User: A tyrosine on a loop, close to a tryptophan, marks the binding site on my target, the DUF4065 domain-containing protein from Collinsella.

Target sequence: MNALSVANYIVNNWSDTIEITNLKLNKLVYYSYVESLRKLGRPLFDDAIEAWQYGPVEPAVYQAFSSYGRNRIQVTNGPEKLDAASKQIVHSVMEKLGNLSAFDLVTLSHKPGGAWASVYSPEKDNTITPKAILASADGIDDGKLVTIGQAVQSTIASMPNALRLLENS

Starting minibinder, 69 residues: GELYFRSKEEALSYYTAPLAEIESILGETERDRAAGVAPGLEDDVEELIDERERMVRAAEEAIYRVESA

How does the binder meet that tyrosine?

Expert: It surrounds the target's Tyr54 with Ile25, Thr29, Leu41, Asp44, Val45 and Leu48, and its two helices also cover the target's Phe103. All structures and outcomes here are computed predictions, untested by experiment. Each variant is compared with the template, meaning the best design so far.

User: Ile25, in binder helix 1, rests against the target's Tyr54 and Phe103. Could I25H give a tighter hold?

Expert: No, the predicted hold stays similar, so the starting design remains the template. His25 keeps Phe103 but loses Tyr54, and the binder shifts. Its Tyr15 and Glu47 gain contacts while Glu21, Ile22 and Met55 give some up, which may even out.

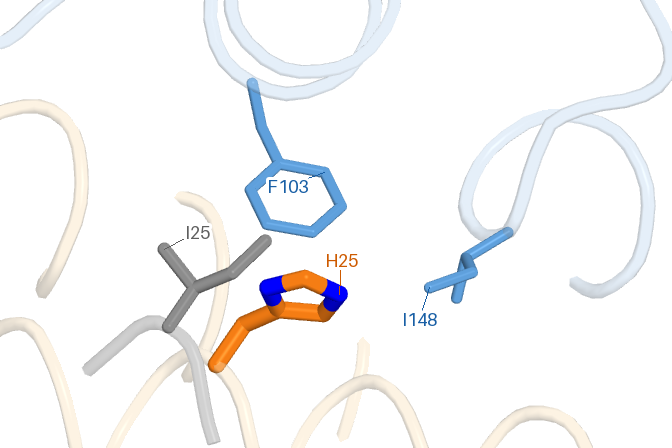
I25H near the target's Phe103 and Ile148, with the old binder overlaid on the new pose, the old side chain gray, the new one orange and target residues blue. In every panel, a dashed line is a polar contact in that particular model; only those that persist from model to model count as bonds in the text.

User: Leu3, in a binder loop, only grazes the target's Ser154. Does L3I disrupt the association?

Expert: No, the modelled association is unaffected, and Leu3 stays. Ile3 finds no lasting contact, the pose moves, and the binder's Ala58 leaves the target's Val152. Side-chain shape seems to matter little at this edge.

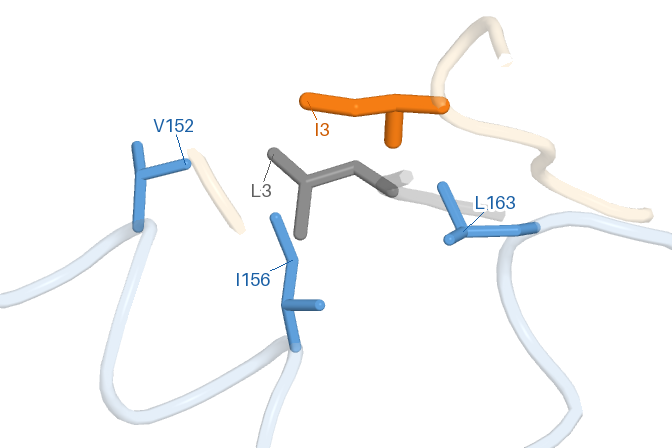
L3I with the target's Val152, Ile156 and Leu163, the old binder overlaid on the new pose.

User: Pro18, in binder helix 1, sits against the target's Ile148. Would the P18L variant bind better or worse?

Expert: Better, by prediction, and it becomes the template. Leu18 only brushes the target's Ile148, Ala151 and Val152, but the binder resettles. Its Glu21 moves onto Ile148 as Ile22 and Met55 lose contacts, its Tyr15 leans on the target's Thr155, and its Gly40 backbone hydrogen-bonds to the target's Tyr62. Proline lacks the amide hydrogen that a helix uses, so the benefit may come from a more regular helix.

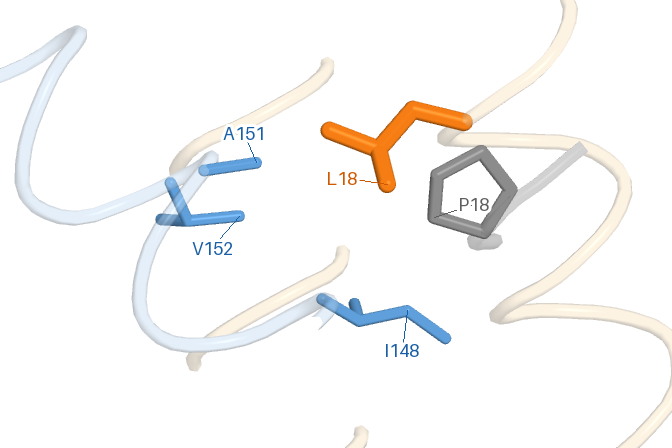
P18L with the target's Ile148, Ala151 and Val152, the old binder overlaid on the new pose.

User: Ala62, in binder helix 2, lightly touches the target's Thr155 and Met159. Could A62S tighten the hold?

Expert: No, a looser hold is predicted, so Ala62 stays. Ser62 skims the target's Ile156 and Met159. The binder's Leu3 gains a contact, but its Glu47 and Leu48 lose packing against the target's Arg70 and Val106, respectively. A hydroxyl probably suits these nonpolar neighbors poorly, and serine favors helices less than alanine does.

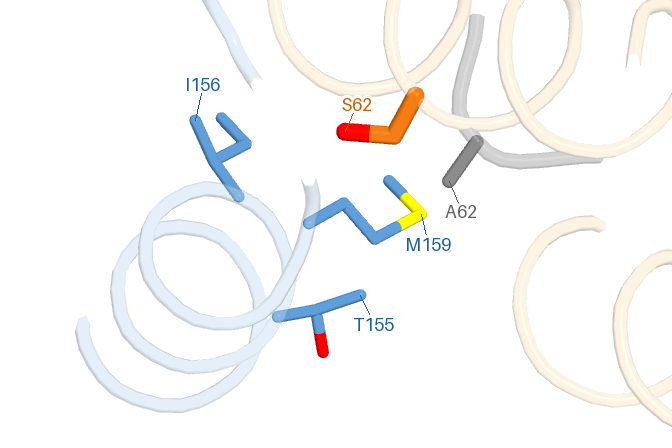
A62S beside the target's Thr155, Ile156 and Met159.

User: Arg52, also in binder helix 2, lies against the target's Phe103. Does R52V disrupt the association?

Expert: No, association is predicted to improve, and the edit joins the template. Val52 still meets Phe103, and the binder's Val37 reaches the target's Tyr54, although its Leu48 leaves the target's Val106. A compact nonpolar side chain may cover the ring at less cost than a flexible, charged one.

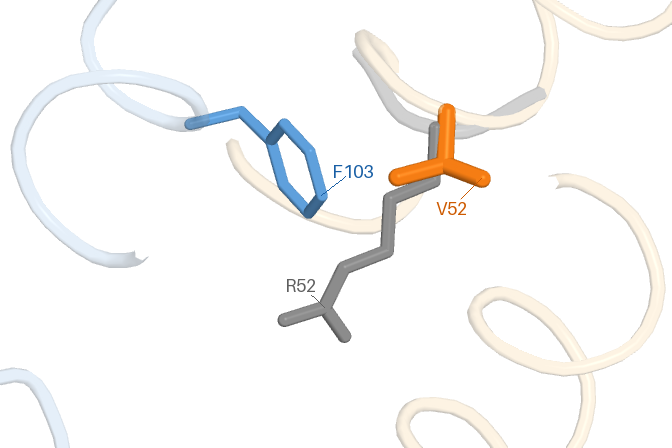
R52V beside the target's Phe103.

User: Leu41, in the loop between the binder's helices, contacts the target's Trp52 and Tyr54. Would L41N bind better or worse?

Expert: Neither; computed binding is about the same, and Leu41 stays. Asn41 keeps Tyr54 but drops Trp52. The binder also loses a salt bridge to the target's Arg70 and a hydrogen bond to its Ala102 backbone. The contacts don't explain why these losses are tolerated.

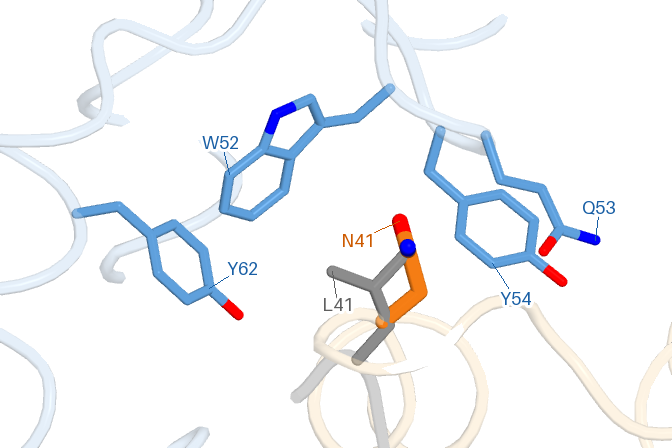
L41N among the target's Trp52, Gln53, Tyr54 and Tyr62.

User: Met55, in binder helix 2, spans the target's Phe103 and Val152. Could M55L strengthen the hold?

Expert: No, the expected hold is similar, and the template is unchanged. Leu55 keeps both partners and adds the target's Gly149, with some contacts traded elsewhere. Either hydrophobic side chain appears to fill this space adequately.

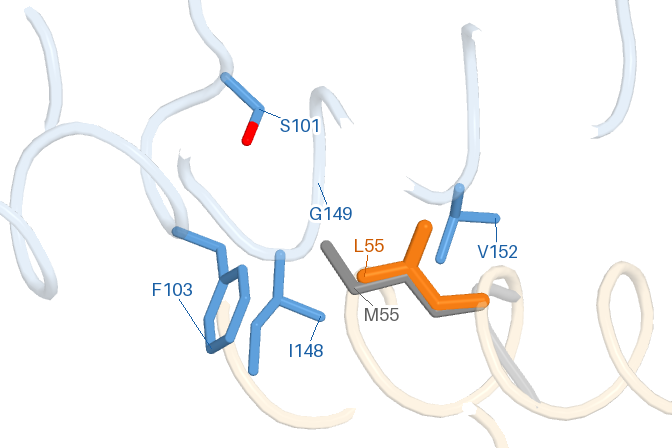
M55L with the target's Ser101, Phe103, Ile148, Gly149 and Val152.

User: In the current template, the binder's Ile25 touches just the target's Phe103. Does I25H disrupt association in this setting?

Expert: No, the modelled association is promoted, and I25H is carried forward. His25 touches both Phe103 and the target's Ile148, though a hydrogen bond to the target's Ala102 backbone disappears. With P18L and R52V present, position 25 has no Tyr54 contact to forfeit, which may explain why an edit that is neutral in the starting design helps here.

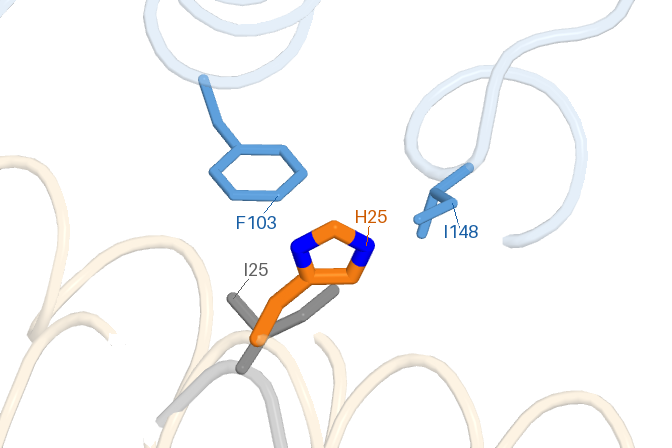
I25H with the target's Phe103 and Ile148.

User: Glu47, in binder helix 2, hydrogen-bonds to the target's Thr21 and lies against it, Leu23 and Arg70. Would E47Q bind better or worse?

Expert: About the same, in the prediction, so Glu47 stays. Gln47 preserves all those contacts, suggesting that size and hydrogen bonding matter more here than charge. Nearby, the binder's Glu51 swaps a hydrogen bond with the target's Ser101 for one with the Ala102 backbone.

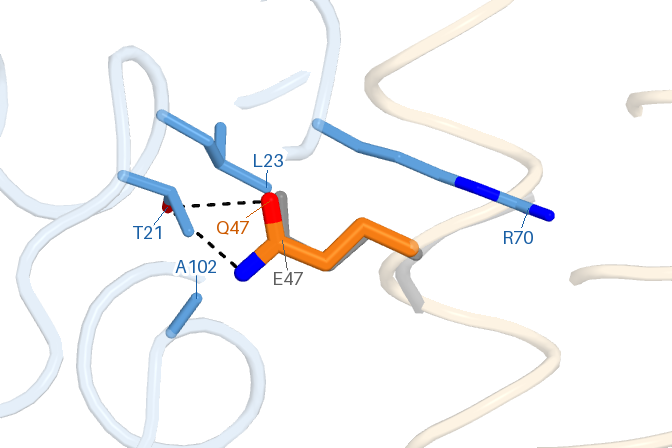
E47Q with the target's Thr21, Leu23, Arg70 and Ala102.

User: Arg65, late in binder helix 2, rests on the target's Met159 and Leu163. Could R65Y give a firmer hold?

Expert: No, the computed hold stays similar, and the edit is left out. Tyr65 keeps only Met159, while the binder's Asp44 gains contact with the target's Tyr54. The ring apparently offers no advantage over arginine's long carbon chain.

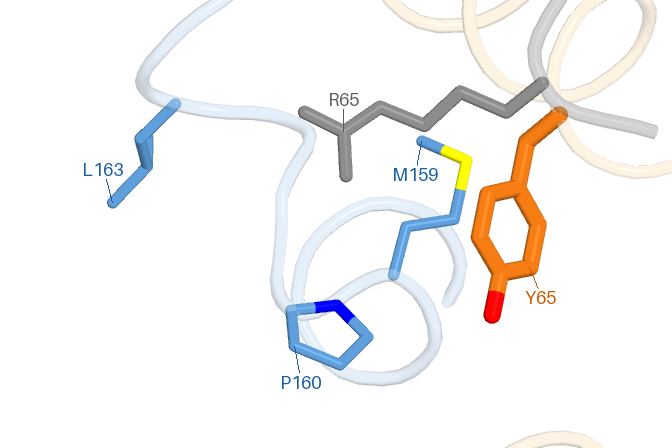
R65Y near the target's Met159, Pro160 and Leu163.

User: Ser7, in the loop before binder helix 1, just reaches the target's Leu166. Does S7M disrupt the association?

Expert: Yes, association is predicted to suffer, so Ser7 stays. Met7 settles against the target's Leu165 and Leu166, and the binder's Tyr4 and Tyr15 gain contacts while its Leu3 leaves the target's Ser154. The added packing doesn't explain the result. Serine often caps the start of a helix, and methionine may remove that support.

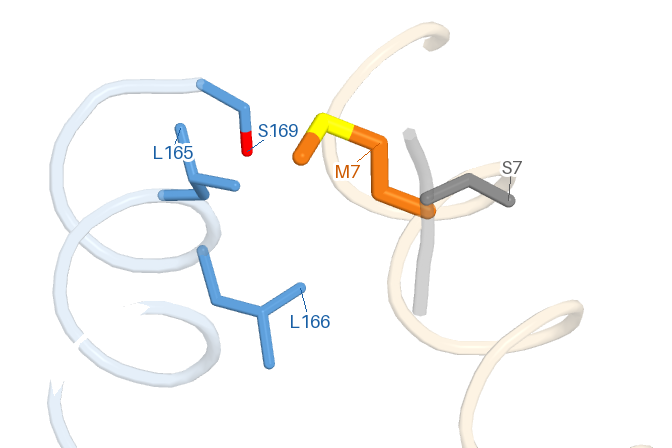
S7M beside the target's Leu165, Leu166 and Ser169.

User: Glu2, at the binder's N-terminal end, grazes the target's Ala157 and Ser158. Would E2R bind better or worse?

Expert: Neither; predicted binding is much the same, and Glu2 stays. Arg2 only brushes Ser158, so the position is probably too peripheral for a charge reversal to matter.

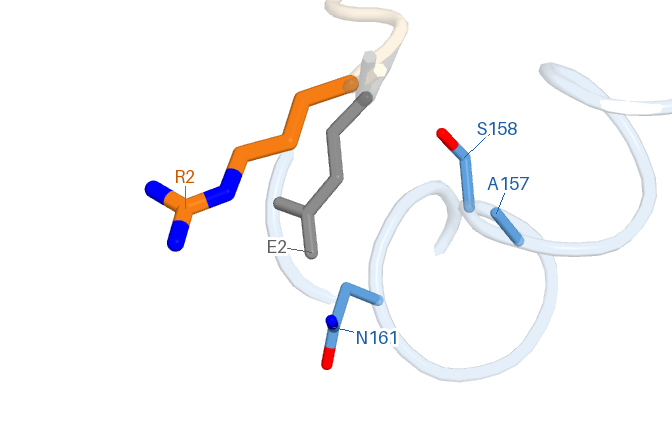
E2R near the target's Ala157, Ser158 and Asn161.

User: Thr29, in binder helix 1, has no stable target contact in this template. Could T29L tighten the hold?

Expert: Yes, a tighter hold is predicted, and this variant becomes the template. Leu29 lies against the target's Tyr54, while the binder's Glu46 exchanges its salt bridge with the target's Arg70 for a backbone hydrogen bond. Leucine's longer nonpolar side chain likely covers the ring better, and it also favors helices more than threonine does.

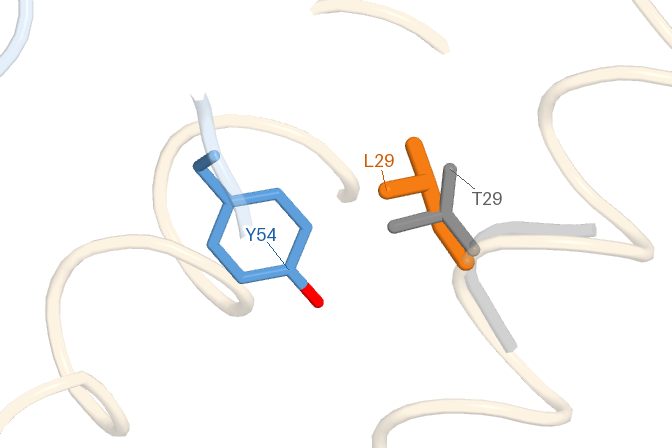
T29L beside the target's Tyr54.

User: The binder's Arg65 now rests only on the target's Met159. Does R65I disrupt the association?

Expert: No, the computed association is unaffected, and Arg65 stays. Ile65 keeps the Met159 contact, so a branched hydrocarbon seems to serve about as well.

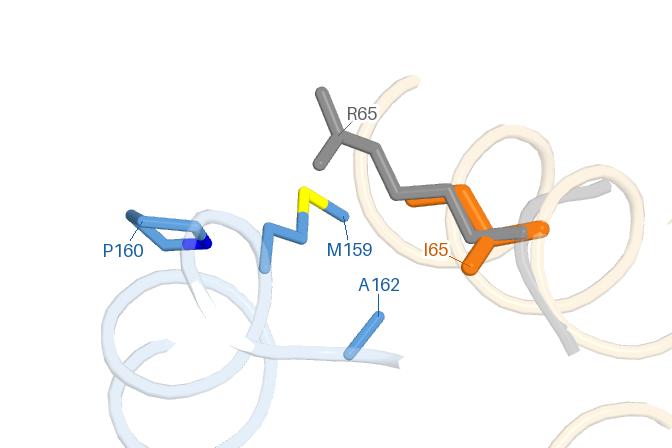
R65I near the target's Met159, Pro160 and Ala162.

User: Would R65E, reversing the charge next to the target's Met159, bind better or worse?

Expert: Neither; it is expected to match the template, which is retained. Glu65 makes only glancing contact with Met159. Since tyrosine, isoleucine and glutamate are all tolerated, this position probably contributes little.

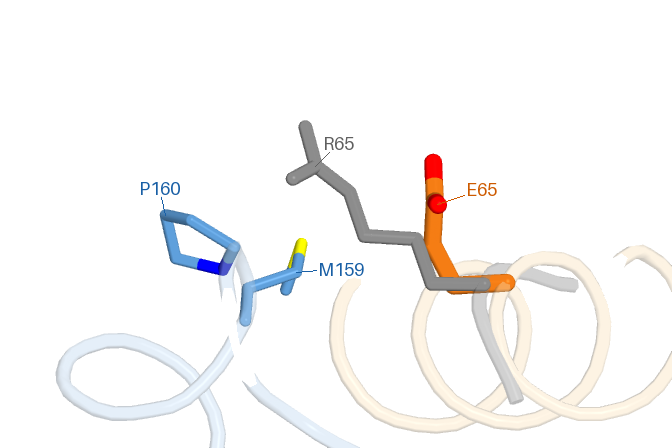
R65E near the target's Met159 and Pro160.

User: Glu10, in binder helix 1, makes no lasting contact with the target. Could E10D improve the hold?

Expert: No, the modelled hold is similar, and Glu10 stays. Asp10 is also out of contact, though the binder's Val66 picks up the target's Leu163. Shortening an acid away from the interface presumably changes little.

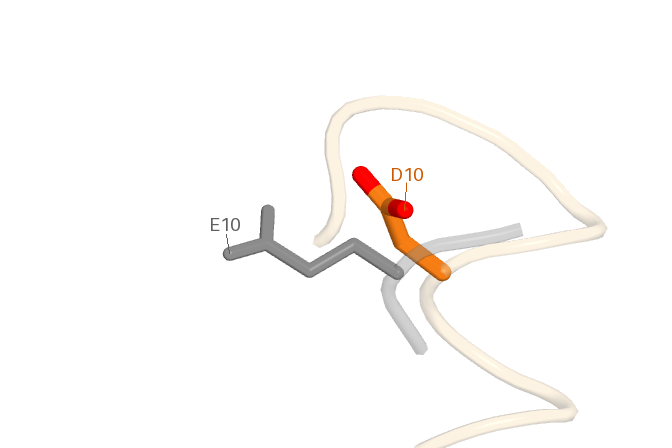
E10D, with no target residue near enough to draw.

User: Tyr14, in the same binder helix, skims the target's Ala151. Does Y14R disrupt the association?

Expert: No, predicted association is about the same, and Tyr14 stays. Arg14 has no regular partner. The binder's Leu18 gains the target's Val152 while its Glu61 loses the target's Met159. The tyrosine's light touch seems dispensable.

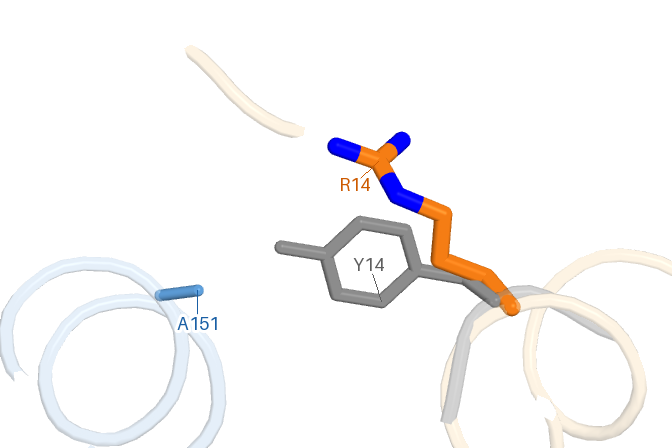
Y14R near the target's Ala151.

User: Which design is best overall?

Expert: The one carrying P18L, I25H, T29L and R52V. Its predicted binding is far better than the starting design's, and its interface is modelled with confidence.

Final sequence: GELYFRSKEEALSYYTALLAEIESHLGELERDRAAGVAPGLEDDVEELIDEVERMVRAAEEAIYRVESA

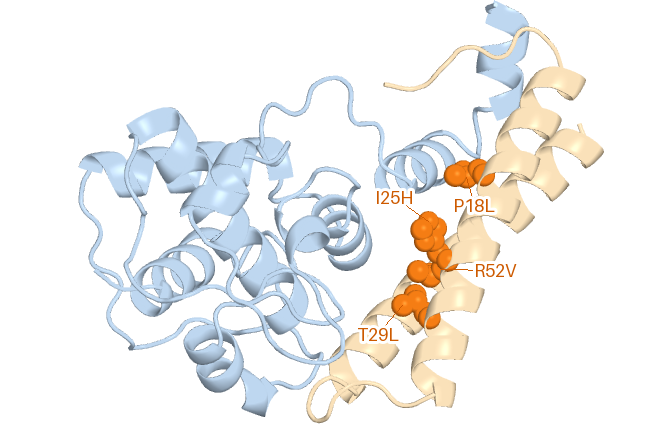
The whole final complex, with the target pale blue, the binder pale orange and side chains that differ from the start as orange spheres.

User: What does this target want from a binder?

Expert: The predictions favor mostly nonpolar cover for the target's Tyr54 and Phe103. The binder's Leu29, Val37, Leu41 and Val45 surround the tyrosine, His25, Val52 and Met55 meet the phenylalanine, and Leu48 bridges both. Leucine is preferred at 29 and valine at 52, while 55 also accepts leucine and 41 asparagine. Histidine at 25 helps only in the template that already has Leu18 and Val52.

Around that core, the models keep polar side chains: the binder's Asp44, Glu47 and Glu51 hydrogen-bond to the target's Tyr62, Thr21 and Ser101, respectively, with glutamine serving equally at 47. The edits at binder positions 2, 3, 10, 14 and 65 make little predicted difference.

The predictions also favor avoiding proline at binder position 18, serine at 62 and methionine at 7. Each may unsettle a helix, and the methionine fares worse even though it adds contact with the target.